Biochemist: The target is a Barstar family protein from a Rhodocyclaceae bacterium: MISSSQTPPQDFLAGPNGLMPLPPTDYAALPLYPDEDNTHCIEIALGIAAKKAGILAAFARAFDMPRWFGHNWDALYDCLTDLDWLPAGDFVVLLSGSIANAQDRATLVSLLEEVCDAWQARGVAFHLFIDPALIEGA

The starting design is an 88-residue minibinder: SKERKIKEKVNKKYEKKVKNPPPYDPKIEERFDKSASALIELVGKGLSDIALNAQAEQMIKLRAPHLSKKEAKELAKEILELVKEELQ

Where do they meet?

Structural biologist: In the binder's second helix, Lys34, Ala38 and Leu42 cover target Asp11, Phe12 and Ala14. The following loop brings Leu47 and Ser48 to target Asp26, while the third helix lies along target Met20 to Pro23 and reaches Pro132. All structures and outcomes here are computed predictions, not measurements.

Biochemist: Would the binder edits isoleucine 50 to leucine, alanine 54 to tyrosine and glutamine 58 to asparagine be worth keeping?

Structural biologist: No, predicted binding declines. Originally, Ile50 meets target Pro23 and Pro132, Ala54 meets target Pro21, and Gln58 meets target Met20. The variant cannot be placed reliably, so its contacts offer no explanation. The starting design remains the current lead.

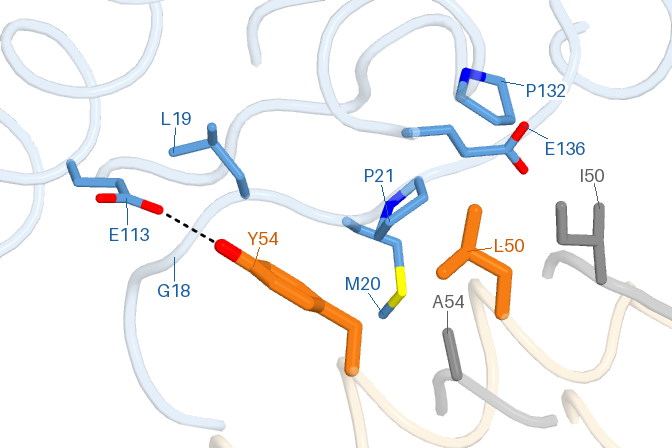
Alanine 54 to tyrosine and isoleucine 50 to leucine near target Pro21 and Pro132, with old side chains gray, new ones orange and target residues blue. Only one of the repeated predictions is pictured each time, with dashes for its possible hydrogen bonds; the discussion ignores those that don't recur across predictions.

Biochemist: Imagine leucine 42 to alanine, lysine 45 to histidine and isoleucine 50 to threonine. How would affinity compare?

Structural biologist: It is predicted to be lower. Leu42 rests on target Phe12, Ile50 on target prolines, and Lys45 grazes target Ala29. Shrinking two hydrophobic side chains may cost buried surface, though the variant's placement is uncertain.

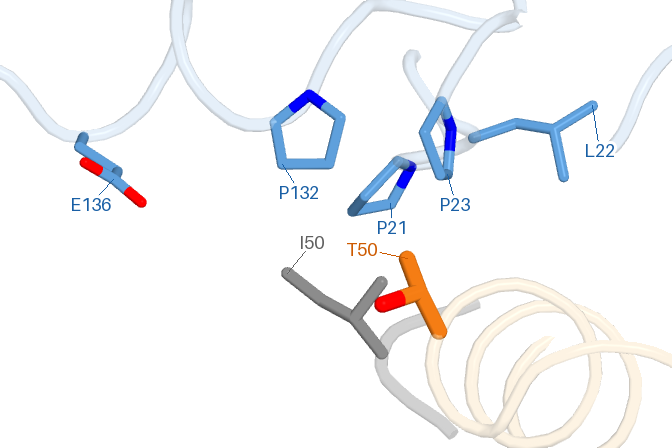
Isoleucine 50 to threonine near target Pro21, Pro23 and Pro132.

Biochemist: Do lysine 34 to glutamine, serine 37 to histidine and leucine 47 to arginine reduce affinity?

Structural biologist: Yes, modelled affinity decreases. Lys34 lies against target Asp11 and Ala14, Ser37 brushes that aspartate, and Leu47 meets target Asp26 and Ala29. No dependable arrangement emerges afterwards, so I cannot single out a cause.

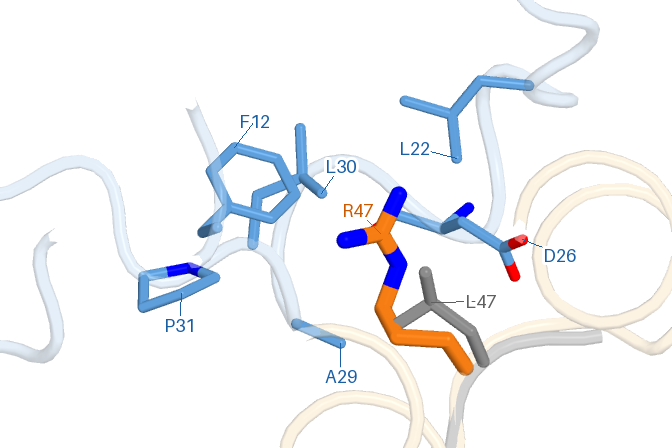
Leucine 47 to arginine, overlaid on the earlier design's pose, near target Asp26 and Ala29.

Biochemist: Do leucine 47 to tyrosine, isoleucine 50 to glutamate and glutamate 57 to tyrosine favor or disfavor binding?

Structural biologist: They are predicted to disfavor it. Glu57 has no stable partner, but the other edits put a bulky ring by target Ala29 and a charge by target Pro23. Either might disturb packing; the new geometry is too uncertain to tell.

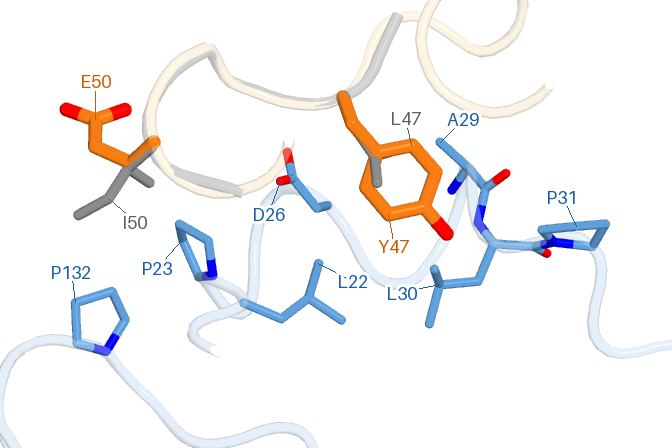
Leucine 47 to tyrosine and isoleucine 50 to glutamate, overlaid on the earlier design's pose, near target Pro23, Asp26 and Ala29.

Biochemist: Would alanine 38 to leucine, glutamate 41 to glutamine and alanine 54 to valine be worth adopting?

Structural biologist: No, computed binding weakens. Ala38 sits against target Asp11 and Phe12, Ala54 against target Pro21, and Glu41 skims target Pro9 and Pro31. Without a trustworthy placement for the variant, the reason stays open.

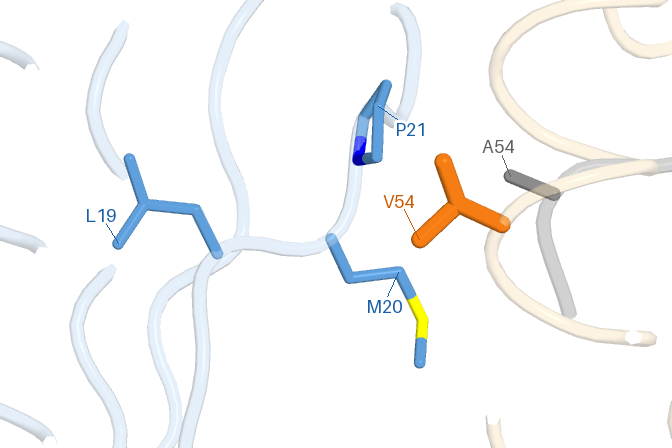
Alanine 54 to valine beside target Leu19, Met20 and Pro21.

Biochemist: Picture glutamate 41 to tyrosine, serine 48 to histidine and glutamine 58 to asparagine. How does that compare?

Structural biologist: Predicted affinity is higher, making this the current lead. Tyr41 lies against target Thr7, Pro8, Pro9 and Pro31. His48 retains the hydrogen bonds to target Asp26 and adds contact with Pro23, while Asn58 stays on target Met20. Aromatic faces pair well with proline rings, so the tyrosine plausibly helps, though its effect is not isolated.

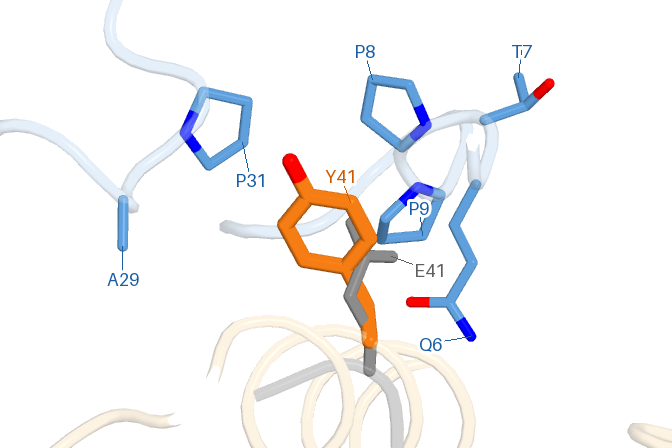
Glutamate 41 to tyrosine near target Thr7, Pro8, Pro9 and Pro31.

Biochemist: Do leucine 42 to phenylalanine and leucine 87 to arginine lower affinity?

Structural biologist: Yes, it is expected to fall. Leu42 contacts target Phe12, whereas Leu87 has no consistent partner. A rigid ring at 42 might crowd that spot, but the variant has no reliable orientation to confirm it.

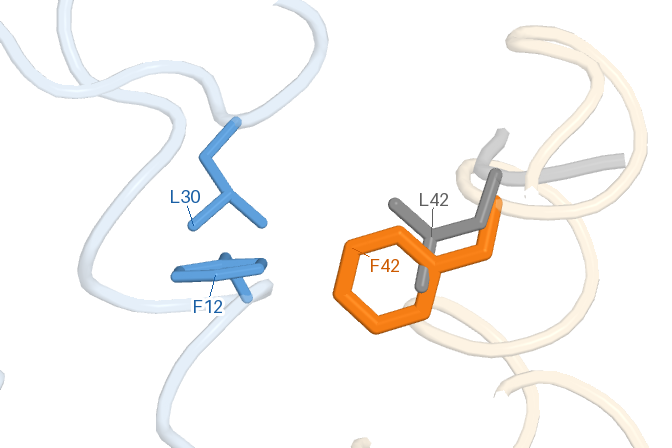
Leucine 42 to phenylalanine beside target Phe12 and Leu30.

Biochemist: Do alanine 38 to isoleucine and isoleucine 50 to leucine help or hinder binding?

Structural biologist: They help in the prediction, and both carry forward. Ile38 offers target Phe12 more hydrophobic surface, while Leu50 keeps target Pro21 but leaves Pro23 and Pro132. Binder Tyr41, Leu42 and Ala51 gain target Phe12, Leu30 and Met20, respectively. That nonpolar packing may outweigh contacts lost at target Pro31 and Asp26.

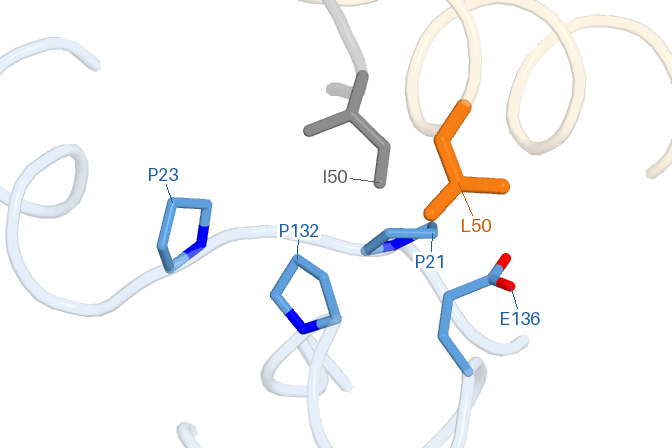
Isoleucine 50 to leucine near target Pro21, Pro23 and Pro132.

Biochemist: Would you keep tyrosine 41 to lysine, glycine 44 to glutamate and histidine 48 to serine?

Structural biologist: No, predicted binding drops. Tyr41 covers target Gln6 through Pro9 and Phe12; Lys41 instead forms a salt bridge with target Asp11. Position 48 loses target Pro21, and Glu44 finds no lasting partner. The binder shifts, losing Lys34's salt bridge and Leu42's packing. The new charge pair seems a poor exchange.

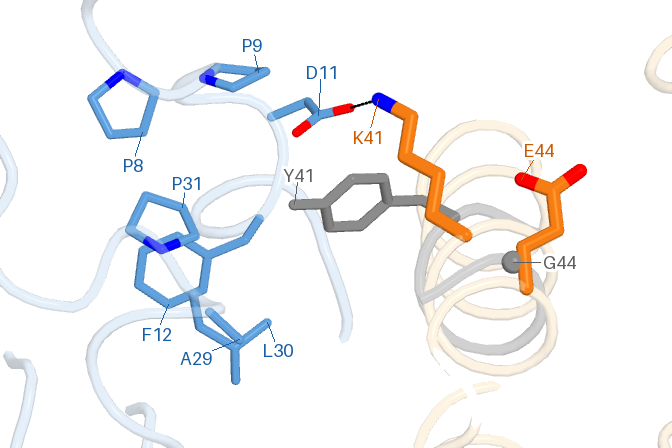
Tyrosine 41 to lysine and glycine 44 to glutamate near target Pro9, Asp11 and Phe12.

Biochemist: Suppose only tyrosine 41 to phenylalanine and glutamine 55 to tyrosine distinguish a variant from the current lead. How does it fare?

Structural biologist: Its modelled affinity is higher, and it becomes the current lead. Phe41 keeps the tyrosine's partners and adds target Leu30. Position 55 moves from target Met20 to Pro16, and binder Ile38 gains target Pro9. Both rings appear to suit these nonpolar surfaces, and either could be responsible.

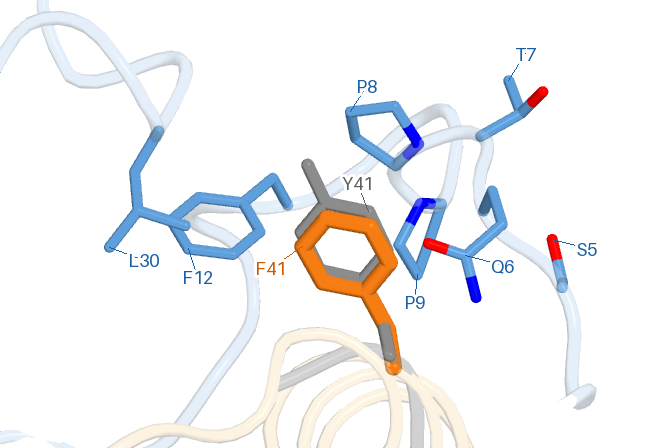
Tyrosine 41 to phenylalanine among target Pro8, Pro9, Phe12 and Leu30.

Biochemist: Do arginine 31 to tyrosine and leucine 87 to arginine reduce affinity?

Structural biologist: Yes, predicted affinity falls sharply. Arg31 hydrogen-bonds to the backbone of target Ala14 and Gly15, whereas tyrosine only grazes target Ala14 and Gln120. Binder Lys34 also loses that alanine. Position 87 trades packing against target Ile2 for a hydrogen bond to Ser5. I suspect the lost backbone bonds, though both edits may matter.

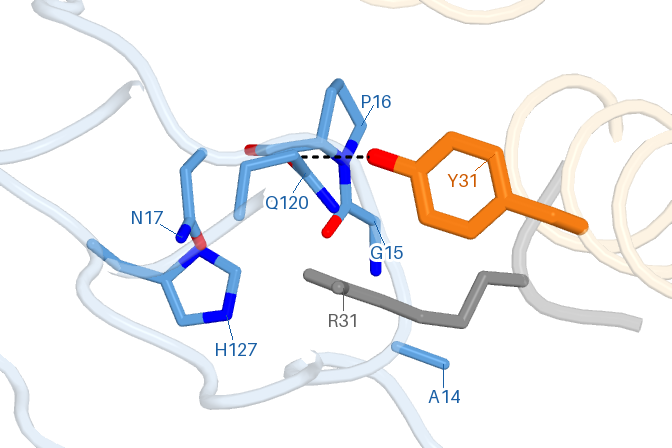
Arginine 31 to tyrosine near target Ala14, Gly15 and Gln120.

Biochemist: Are phenylalanine 41 to lysine and histidine 48 to serine favorable or unfavorable?

Structural biologist: Unfavorable, by prediction. The ring's broad contact shrinks to a light touch on target Thr7, and the binder shifts, losing contacts from Lys34 and Ile38. Ser48 hydrogen-bonds to target Asp26 where His48 now has no steady partner, but that apparently cannot compensate.

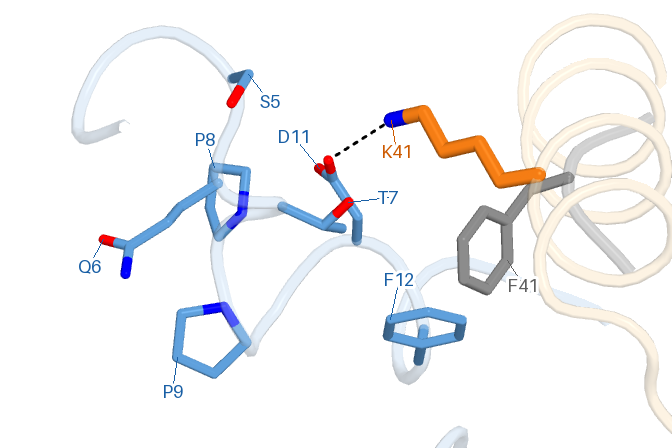
Phenylalanine 41 to lysine near target Thr7, Pro9 and Phe12.

Biochemist: Are isoleucine 38 to methionine, alanine 54 to tyrosine and glutamate 57 to lysine worth adopting?

Structural biologist: No, computed binding declines steeply. In the current lead, Ile38 meets target Pro9 and Phe12, Ala54 meets target Pro21, and Glu57 has no regular contact. The variant's position is unresolved, leaving the loss unexplained.

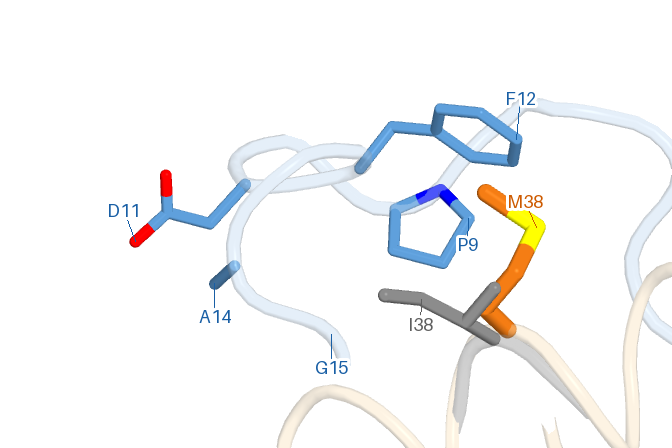
Isoleucine 38 to methionine, overlaid on the earlier design's pose, near target Pro9 and Phe12.

Biochemist: Imagine leucine 47 to phenylalanine with lysine 61 to tyrosine. Where would affinity stand?

Structural biologist: Much lower, in the prediction. Leu47 only brushes target Met20, while Phe47 settles against target Leu22 and Leu30. However, binder Leu42 loses target Leu30 and binder Phe41 trades target Phe12 for Pro31, so the new ring may displace useful packing. Position 61 still grazes target Asp117, but without a complementary charge.

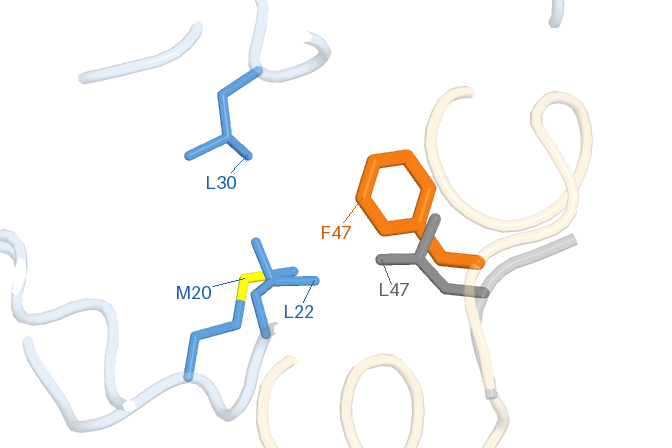
Leucine 47 to phenylalanine near target Met20, Leu22 and Leu30.

Biochemist: Do phenylalanine 41 to leucine and alanine 54 to valine weaken binding?

Structural biologist: Yes, the predicted loss is large. Leu41 meets target Pro31 in place of the ring's whole patch, while Val54 stays on target Pro21. The binder shifts, gaining contacts elsewhere but losing Lys34's hold on target Asp11 and Ala14. Hydrophobicity alone may not suffice at 41.

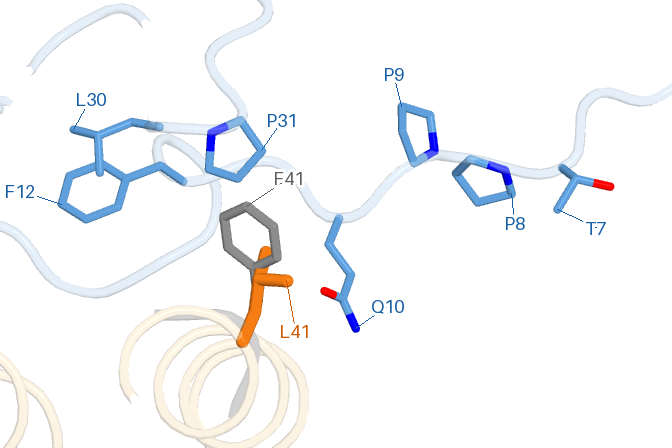
Phenylalanine 41 to leucine near target Pro9, Phe12 and Pro31.

Biochemist: Do arginine 31 to phenylalanine and leucine 50 to isoleucine favor or disfavor binding?

Structural biologist: They strongly disfavor modelled binding. Position 50 keeps target Pro21, but the Phe31 side chain cannot hydrogen-bond to target Ala14 and Gly15, and binder Lys34 again loses that alanine. The resemblance to the Tyr31 variant suggests that arginine anchors this target loop.

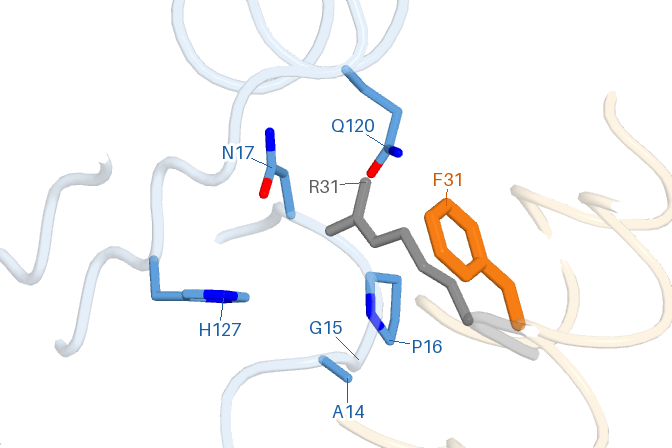
Arginine 31 to phenylalanine near target Ala14, Gly15 and Gln120.

Biochemist: Would leucine 50 to glutamate, glutamate 57 to lysine and alanine 76 to glycine be worth keeping?

Structural biologist: Yes, predicted binding improves, and this becomes the current lead. Glu50 still touches target Pro21, and neither 57 nor 76 has a steady partner before or after. Binder Lys69 gains a salt bridge to target Glu113. Reversing the charge at 57 might suit that acidic region, but the edited residues' contacts do not explain the gain.

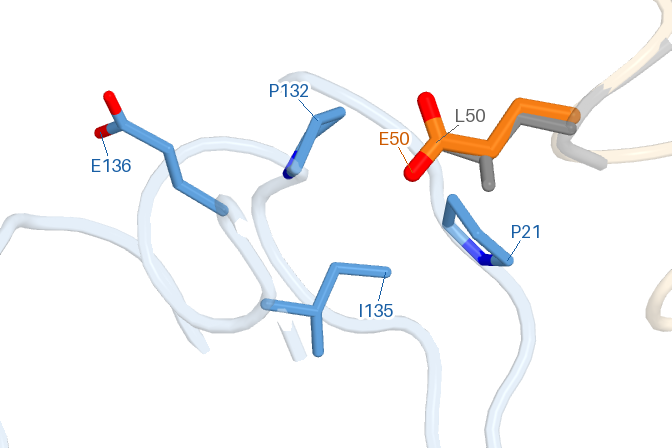
Leucine 50 to glutamate near target Pro21, Pro132 and Glu136.

Biochemist: Consider isoleucine 38 to alanine, glutamate 50 to isoleucine and tyrosine 55 to glutamine. How would affinity compare?

Structural biologist: It is expected to be far lower. Position 38 keeps target Phe12 but loses Pro9, position 55 keeps target Met20 but loses Pro16, and position 50 stays on target Pro21. Binder Met59 also loses target Pro16. The smaller side chains probably leave useful proline surface uncovered.

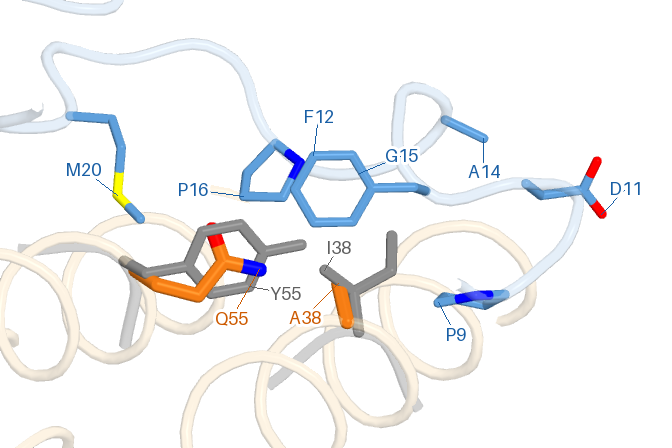
Isoleucine 38 to alanine and tyrosine 55 to glutamine near target Pro9, Phe12, Pro16 and Met20.

Biochemist: Do isoleucine 38 to methionine, glutamate 50 to leucine and alanine 54 to tyrosine reduce affinity?

Structural biologist: No, predicted affinity rises, and these edits are kept. Met38 holds target Phe12 and exchanges Pro9 for Gln10 and Pro31. Beyond target Pro21, Leu50 adds target Pro132 and Glu136, and Tyr54 adds target Leu19 and Ile135. This wider packing may outweigh contacts lost at target Asp11 and Ala14. The earlier variant with Met38, Tyr54 and Lys57 fares far worse, yet differs only in having Ala76 instead of Gly76. Glycine may let the helices adjust, though no direct contact shows why.

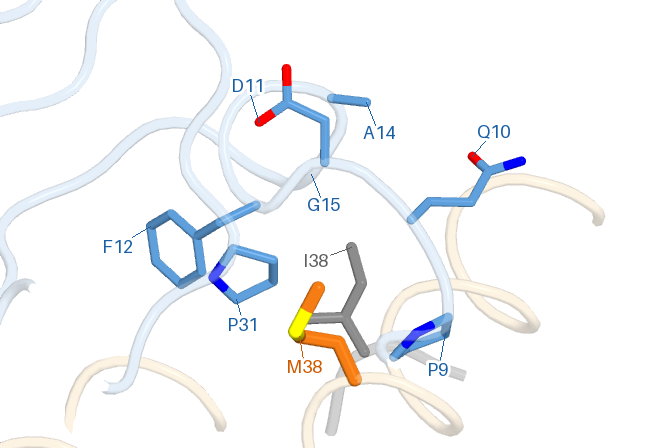
Isoleucine 38 to methionine near target Gln10, Phe12 and Pro31.

Biochemist: Which design comes out best overall?

Structural biologist: That one, with predicted binding far better than the start: SKERKIKEKVNKKYEKKVKNPPPYDPKIEERFDKSASMLIFLVGKGLHDLALNYYAKNMIKLRAPHLSKKEAKELGKEILELVKEELQ

It carries Met38, Phe41, His48, Leu50, Tyr54, Tyr55, Lys57, Asn58 and Gly76, and its interface is modelled with confidence.

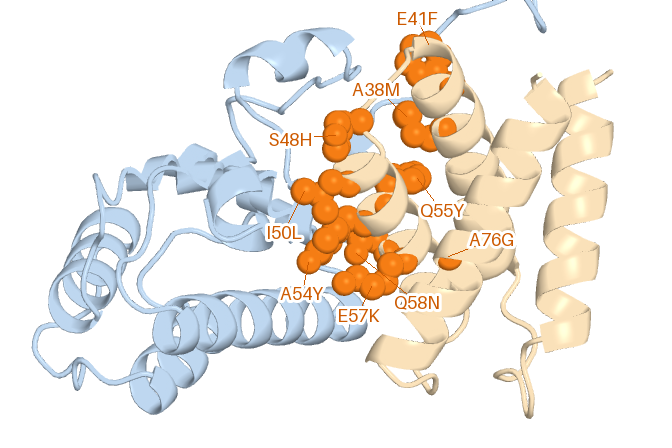
The final complex, with the target pale blue, the binder pale orange and side chains that differ from the start as orange spheres.

Biochemist: So what does this target want from a binder?

Structural biologist: The predictions favor broad nonpolar coverage of its prolines and Phe12. On the binder's second helix, that means a sizeable hydrophobic residue at 38, an aromatic ring at 41 and leucine at 42. On the third, Leu50 and Tyr54 cover target Pro21 and its neighbors, while Tyr55 spans target Phe12, Pro16 and Met20. Position 50 also tolerates glutamate in one setting, and Tyr54 is favored only in the design containing Gly76.

Polar contacts border this core. Binder Arg31 and Asn58 hydrogen-bond to the backbone of target Gly15 and Leu19, respectively. Binder Lys57 and Lys69 pair with target Glu113, and binder Lys61 with target Asp117.

Because the edits come in groups, individual preferences remain inferences. Still, the predictions argue against aromatic rings at 31, 42 or 47, lysine or leucine at 41, valine at 54, and shrinking 38 and 55 together.